Mutations in a minibinder against a Roadblock/LAMTOR2 domain-containing protein

Target sequence: MAQIDELIKEFSEQVEQILVTSIINLEDGTPMAGFTSDEDLDINIPVAYFSEVARRTLSALEASEMGEFQDMVMSTDQYYVLMRVIPGGSYVHFLAITTKGNWGIAKILMKKYAEKFAEALP

Starting binder: RRRRRRRRAYYEFSPPRRLPGGRILYYQYRRVVRDDGDEEESVYAVVHDRRDGRFDRSRRRRFRRRRRRR

Computed backbone of the complex, before any changes:
Amino acid sequence: MAQIDELIKEFSEQVEQILVTSIINLEDGTPMAGFTSDEDLDINIPVAYFSEVARRTLSALEASEMGEFQDMVMSTDQYYVLMRVIPGGSYVHFLAITTKGNWGIAKILMKKYAEKFAEALP
Amino acid sequence: RRRRRRRRAYYEFSPPRRLPGGRILYYQYRRVVRDDGDEEESVYAVVHDRRDGRFDRSRRRRFRRRRRRR
Repeated sequence: MAQIDELIKEFSEQVEQILVTSIINLEDGTPMAGFTSDEDLDINIPVAYFSEVARRTLSALEASEMGEFQDMVMSTDQYYVLMRVIPGGSYVHFLAITTKGNWGIAKILMKKYAEKFAEALP
Repeated sequence: RRRRRRRRAYYEFSPPRRLPGGRILYYQYRRVVRDDGDEEESVYAVVHDRRDGRFDRSRRRRFRRRRRRR
């Protein structure tokens, strides 16, 4: 059984144009593992803020009766920000790539790894 | 000419611990891989106050691991 940090490393090697990725515990907003291609980036900042975005998305979907949170893609002028709920619902996989990357391919890769992450998480 | 960001960092984390006042403490184990294969490891104590979105990160330890060549 692969550990979560090994899975993050494997995932990060397959994603082009990656800036940062992490597995975030939705209960408390804390990271389980992470990677960045830019050592100067403080990974704790996006983890803290985007964990709250994910929790608010869960609340919005529940209140609006729109179904289960699966994934989302957000575009800025510099990045595509992606999130995918890990099977089991307790964690979210967070990823940012530059706009030179293909967010469709990134989404497929995140889906491909979702079960592996679920098996490695508590 | 564009600036190049080439150093990668990998992170492991301790289980979080709840503190008084709604804050959360965890240790961040950061490993930066240099171009020559050497690694720099740092440990940070991270304290996060979820109610106002503030956090504080202070370094506890820093050292460089040199790879042996044979």

Every structure and binding outcome described here was predicted by computation, and none was measured.

1. Arg5Ser + Ala9Asp. Binder Arg5 had no stable contact, while Ala9 made a backbone hydrogen bond with target Thr36 and packed against target Glu39. Per the model, the pair probably impaired recognition relative to the parent, the best design so far. Asp9 kept the backbone bond, but the binder lost several contacts with Glu39, suggesting repulsion between the two carboxylates.

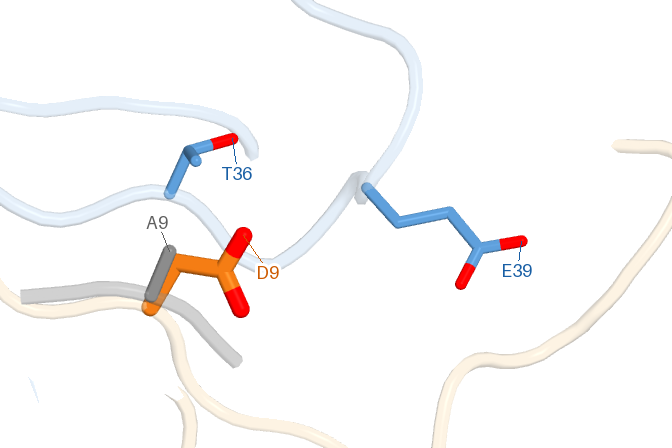
Ala9Asp near target Thr36 and Glu39, with the old side chain gray, the new one orange and target residues blue. The close-ups each come from a single predicted structure, whose polar contacts are dashed; the text goes by what most predictions agree on, which may be fewer bonds.

2. Arg5His + Ile24Phe. Binder Arg5 was away from the interface, and Ile24 rested on target Asp28 and Thr30. Under these mutations, predicted affinity moved downward. Phe24 touched only Asp28. A flat ring may have fitted less well than isoleucine, although His5 could also have contributed.

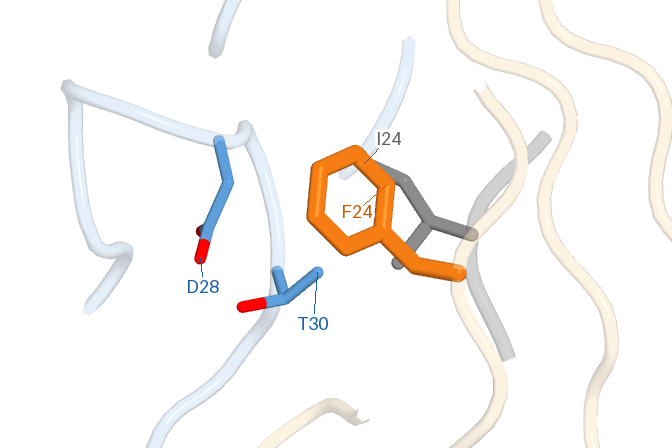
Ile24Phe with target Asp28 and Thr30.

3. Ala9Val + Tyr11Ala + Arg57Lys. Binder Ala9 and Tyr11 made backbone bonds with target Thr36 and Gly34, respectively. Tyr11 also packed on target Gly34, Thr36 and Ile43, and Arg57 formed a salt bridge with target Asp42. Predicted affinity increased, and this mutant became the parent. Both backbone bonds and the bridge survived, and Val9 took up packing on Thr36 as Ala11 gave it up. Valine favors strands and may have supported this pairing, but its effect was not isolated.

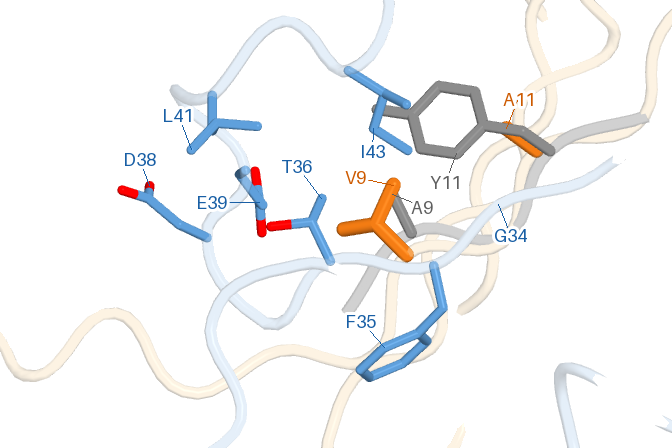
Tyr11Ala and Ala9Val near target Gly34, Thr36, Glu39 and Ile43.

4. Arg7Asn + Arg50Asn. Binder Arg7 bonded to the backbone of target Ser37 and bridged to target Glu39. Arg50 contacted target Asp28 and bridged to target Glu52, close to the like charge of target Arg55. The mutant was predicted to bind about as well as the parent, which was retained. Asn7 only grazed the target, and Asn50 kept just the Asp28 packing. The bridges were perhaps worth little, or relief from Arg55 offset their loss.

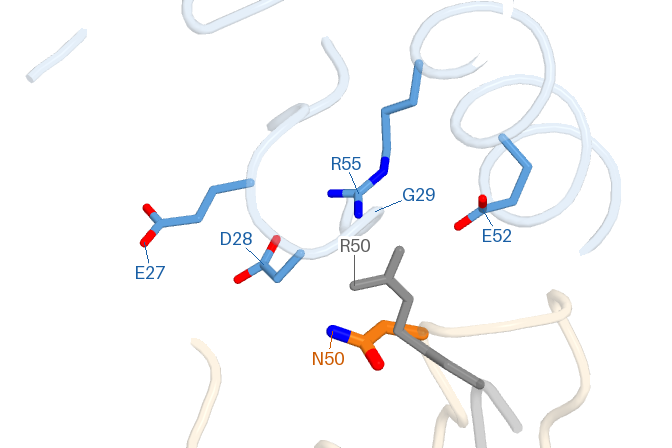
Arg50Asn with target Asp28, Glu52 and Arg55.

5. Val9Ile + Arg30Leu. Binder Val9 packed on target Thr36 and Glu39, and Arg30 hydrogen-bonded to the Glu39 backbone. Per the model, recognition probably remained intact, and the parent stayed. Ile9 also reached target Ser37, while Leu30 made no lasting contact. Binder Arg60 replaced Lys57 in the bridge to target Asp42, so gains and losses may have balanced.

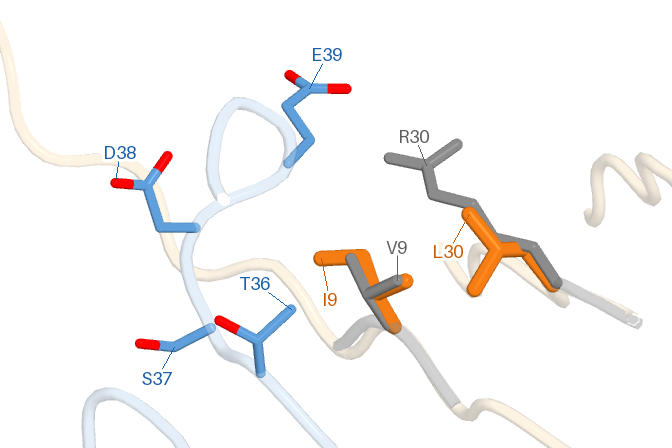
Val9Ile and Arg30Leu beside target Thr36, Ser37 and Glu39.

6. Gln28Tyr + Val46Tyr. Binder Gln28 hydrogen-bonded to target Asn44, which Val46 only brushed. Computed affinity moved downward. Tyr46 packed on Asn44 and bonded to target Asp42, but Tyr28 lost the glutamine's hydrogen bond, and binder Arg7 and Arg50 lost bonds to the target backbone. Two large rings may have crowded the site.

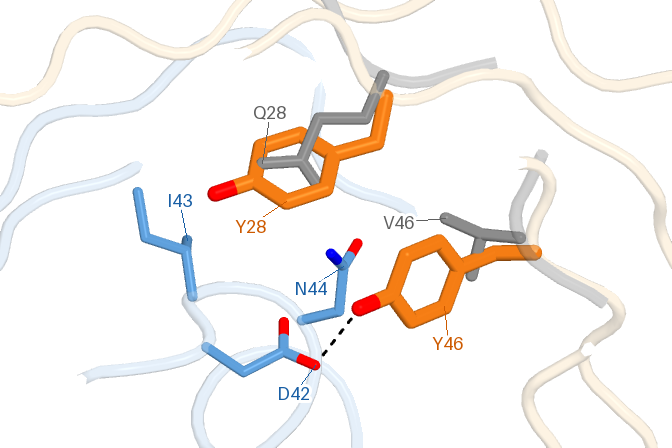
Val46Tyr and Gln28Tyr around target Asp42, Ile43 and Asn44.

7. Arg34Tyr + Phe55Val + Arg60Leu. Binder Arg34 bridged to target Glu39, Phe55 lay against target Asn44 and Ala48, and Arg60 had no regular partner. Predicted affinity roughly matched that of the parent, which was kept. Tyr34 hydrogen-bonded to Glu39, Val55 packed on target Ile45, and binder His48 met Ala48. These replacements plausibly made up for the lost contacts.

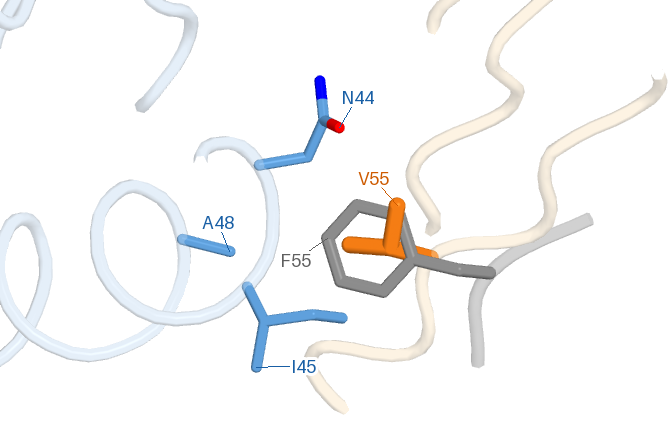
Phe55Val with target Asn44, Ile45 and Ala48.

8. Val9Glu + Pro16Ser. Binder Val9 sat against target Thr36 and Glu39, while Pro16 lightly touched target Asp28 and Thr30. The mutant was predicted to be a far weaker binder. No reliable complex emerged, so its contacts could not be read. As with Asp9, an acid facing Glu39 was a likely cause, though losing proline may also have loosened the binder's loop.

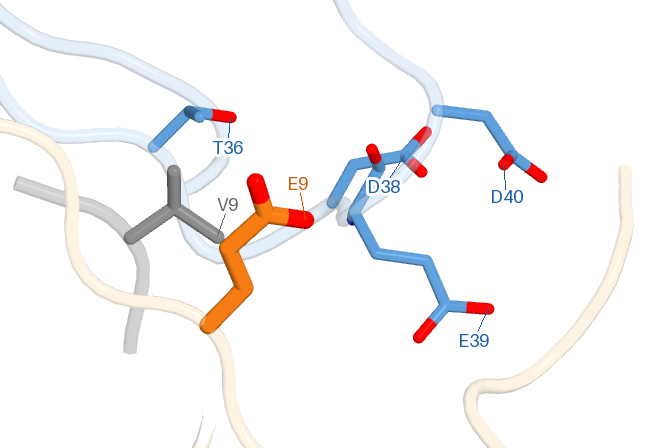
Val9Glu near target Thr36, Asp38, Glu39 and Asp40.

9. Glu12Lys + Ile24His. Binder Glu12 lay against the like-charged target Asp5, and Ile24 touched target Asp28 and Thr30. Per the model, recognition was probably about the same, and the parent stood. Lys12 packed on Asp5, while His24, like Phe24 earlier, retained only Asp28. Removing the repulsion may have compensated for poorer packing.

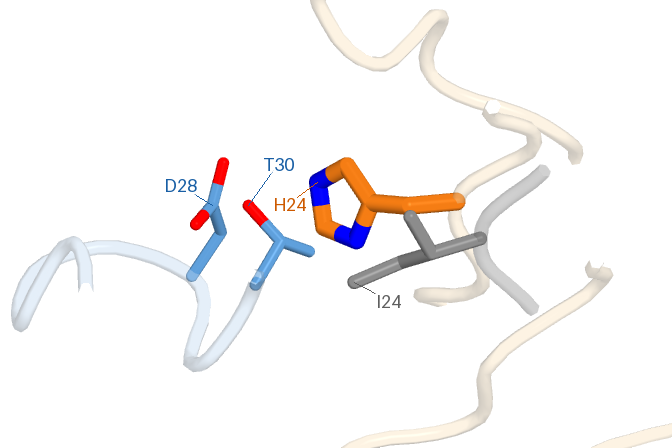
Ile24His with target Asp28 and Thr30.

10. Tyr10Phe + Phe55Gly. Binder Tyr10 packed on target Lys9 and Phe35, and Phe55 on target Asn44 and Ala48. Predicted affinity moved sharply downward. Phe10 kept both partners, whereas Gly55 had none, and binder Arg8 lost its hydrogen bond to target Ser12. Glycine was the likelier cause, since it removes packing and tends to destabilize strands, but the missing tyrosine hydroxyl could not be excluded.

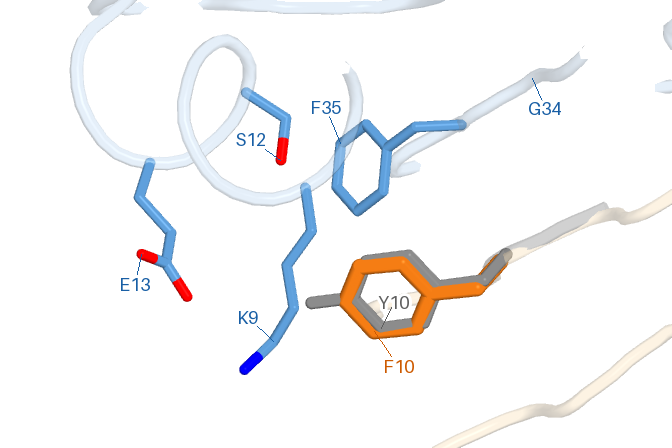
Tyr10Phe near target Lys9, Ser12 and Phe35.

11. Arg50Pro + Lys57Met. Binder Arg50 engaged target Asp28 and Glu52, and Lys57 bridged to target Asp42. Modelled affinity decreased relative to the parent. Both new residues hardly reached the target, and binder Gln28 lost its bond to target Asn44. Since Asn50 had been tolerated, proline's rigid backbone or the missing charge at 57 seemed more relevant than the loss of Arg50 itself.

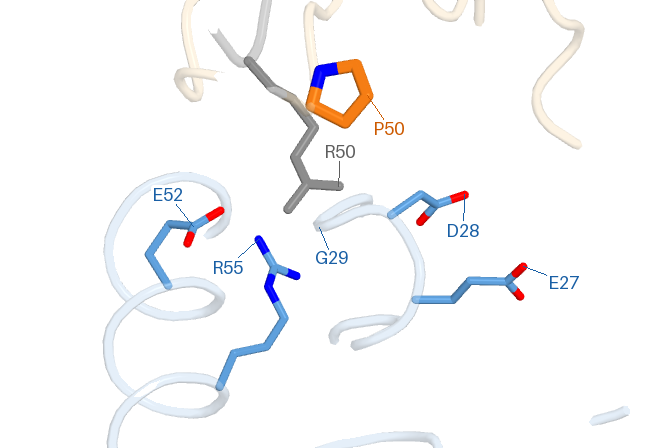
Arg50Pro with target Asp28, Glu52 and Arg55.

12. Phe13Leu + Ile24Thr. Binder Phe13 covered target Pro31, Met32 and Ala33, and Ile24 met target Asp28 and Thr30. The mutant was predicted to be a much weaker binder, and the model could not place it with confidence. Shrinking both side chains may have removed too much nonpolar packing along this stretch of the target.

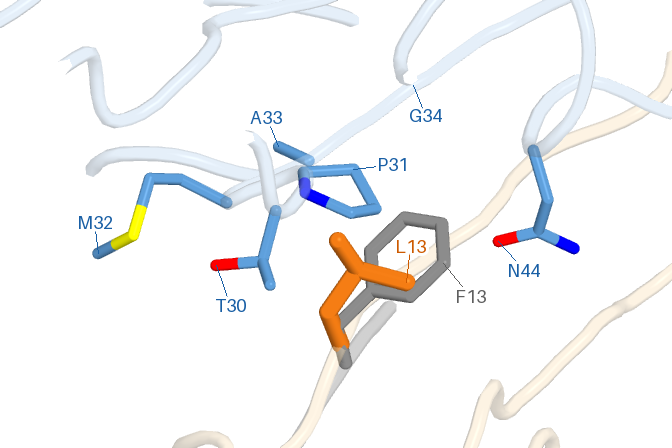
Phe13Leu, laid onto the parent's pose, near target Pro31, Met32 and Ala33.

13. Arg7Ser + Glu12Ser. Binder Arg7 bonded to the backbone of target Ser37 and bridged to target Glu39, while Glu12 faced target Asp5. Per the model, the pair probably enhanced recognition, and it was carried forward. Ser7 kept the backbone bond and hydrogen-bonded to Glu39, and Ser12 scarcely touched Asp5. A short polar contact and relief of charge repulsion could each have helped.

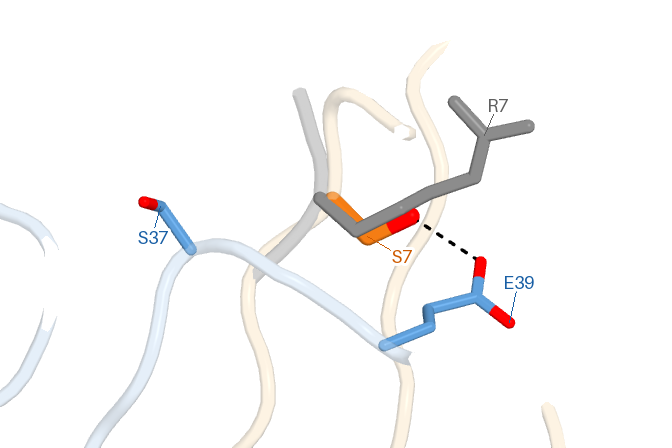
Arg7Ser with target Ser37 and Glu39.

14. Phe55Val + Lys57Arg. Binder Phe55 packed on target Asn44 and Ala48, and Lys57 bridged to target Asp42. Predicted affinity moved upward, making this mutant the parent. Val55 kept the Asn44 contact, and the restored Arg57 both bridged to and packed on Asp42, although binder Ser7 lost its backbone bond. Arginine's broader charged group may have helped, as Val55 had brought no net gain in mutant 7, albeit alongside other mutations.

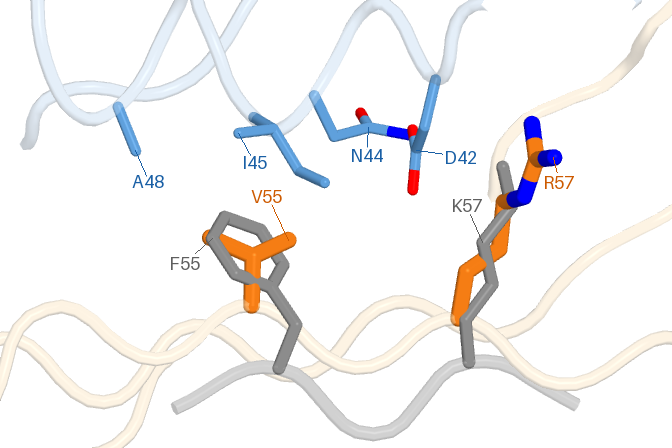
Phe55Val and Lys57Arg near target Asp42, Asn44 and Ala48.

15. Ser7Thr + Val46Glu. Binder Ser7 hydrogen-bonded to target Glu39, and Val46 packed on target Asn44. Computed affinity decreased relative to the parent. Thr7 only packed on Glu39. Glu46 bonded to Asn44, but binder Gln28 no longer did, and the new carboxylate lay near target Asp42. Repulsion and the lost hydrogen bonds were both plausible causes.

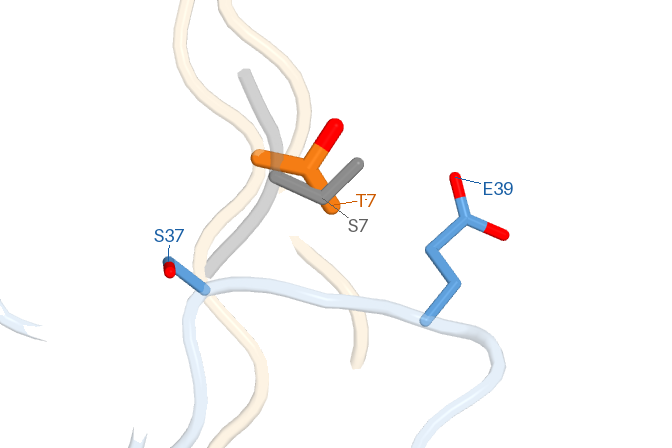
Ser7Thr with target Ser37 and Glu39.

16. Ala11Ser + Phe13Ile + Arg30His. Binder Ala11 packed on target Gly34, Phe13 spanned target Pro31 to Ala33, and Arg30 bonded to the backbone of target Glu39. The mutant was predicted to be a weaker binder. Ser11 kept only its backbone bond, Ile13 fell short of Ala33, and His30 had no stable partner. Because Leu30 had been tolerated, thinner packing at 11 and 13 seemed the likelier explanation.

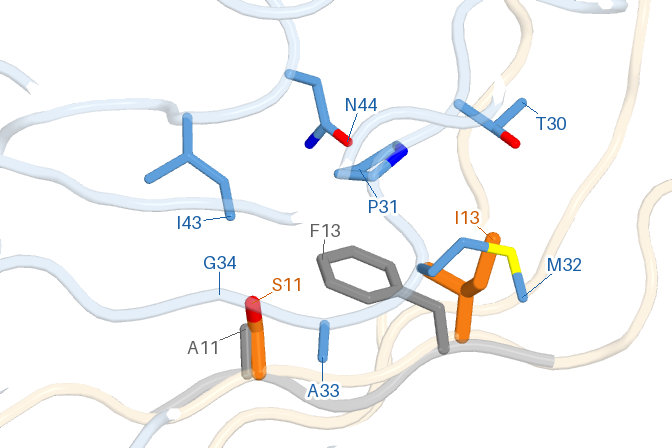
Phe13Ile and Ala11Ser along target Pro31, Met32, Ala33 and Gly34.

17. Val46Ala + Arg57Ser. Binder Val46 rested on target Asn44, and Arg57 bridged to target Asp42. Per the model, the pair probably impaired recognition. Ala46 hardly reached Asn44, Ser57 offered Asp42 only a hydrogen bond, and binder Gln28 again lost its bond to Asn44. The shorter side chains probably left this patch poorly covered and its charge unpaired.

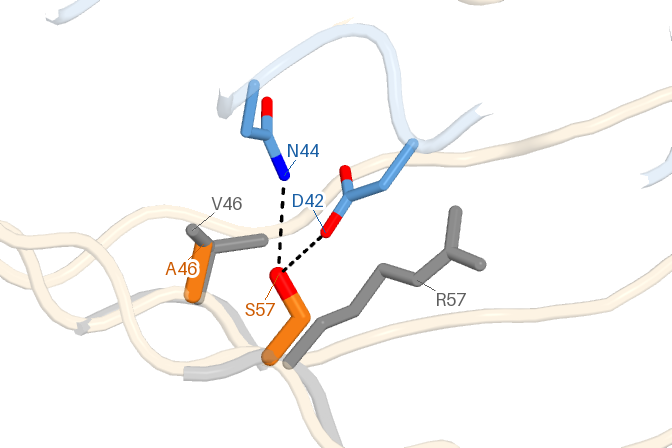
Arg57Ser and Val46Ala with target Asp42 and Asn44.

18. Arg4His + Pro16Thr + Tyr26Asn. Binder Arg4 bridged to target Asp38, and Pro16 skimmed target Asp28 and Thr30. Tyr26 packed on target Thr30, Pro31 and Asn44 and hydrogen-bonded to Asn44. Predicted affinity moved downward. Thr16 packed on Thr30, but His4 and Asn26 had no lasting contacts. Losing the well-connected tyrosine may have mattered most, though it was not tested alone.

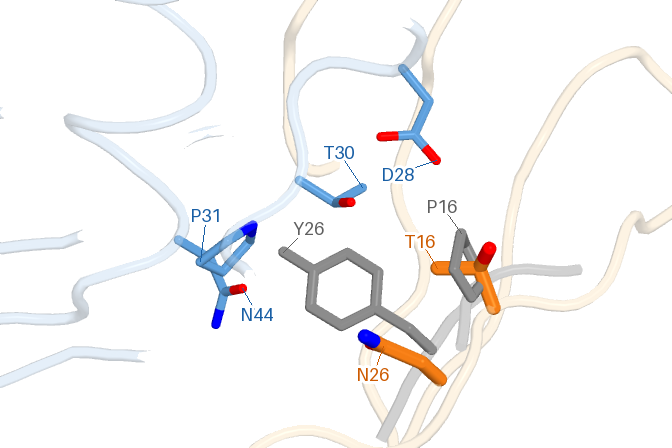
Tyr26Asn and Pro16Thr near target Asp28, Thr30, Pro31 and Asn44.

Mutant 14 was the best design overall, with a confidently modelled interface and far better predicted binding than the start. It carried Arg7Ser + Ala9Val + Tyr11Ala + Glu12Ser + Phe55Val, with position 57 back to arginine.

Final binder: RRRRRRSRVYASFSPPRRLPGGRILYYQYRRVVRDDGDEEESVYAVVHDRRDGRVDRSRRRRFRRRRRRR

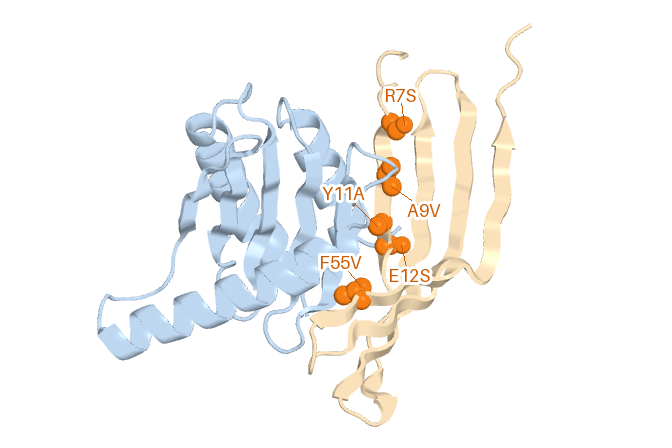
The final complex, with the target pale blue, the binder pale orange and side chains that differ from the start as orange spheres.

Because mutations always came in groups, preferences at single positions remained inferences. The predictions favored a binder strand pairing through positions 9 and 11 with target Thr36 and Gly34, with valine or isoleucine at 9 and alanine sufficient at 11. Binder Phe13 and Tyr26 supplied aromatic packing around target Pro31, supported by Ile24, while Tyr10 lay on target Phe35. Around target Asn44, the favored binder residues were Gln28 for hydrogen bonding and compact valines at 46 and 55. The target's acids were best met by binder Arg57 at Asp42, Ser7 at Glu39 and an uncharged Ser12 near Asp5. The predictions disfavored acids at binder positions 9 and 46, smaller residues at 13 and 26, paired bulky rings at 28 and 46, glycine at 55 and loss of the positive charge at 57.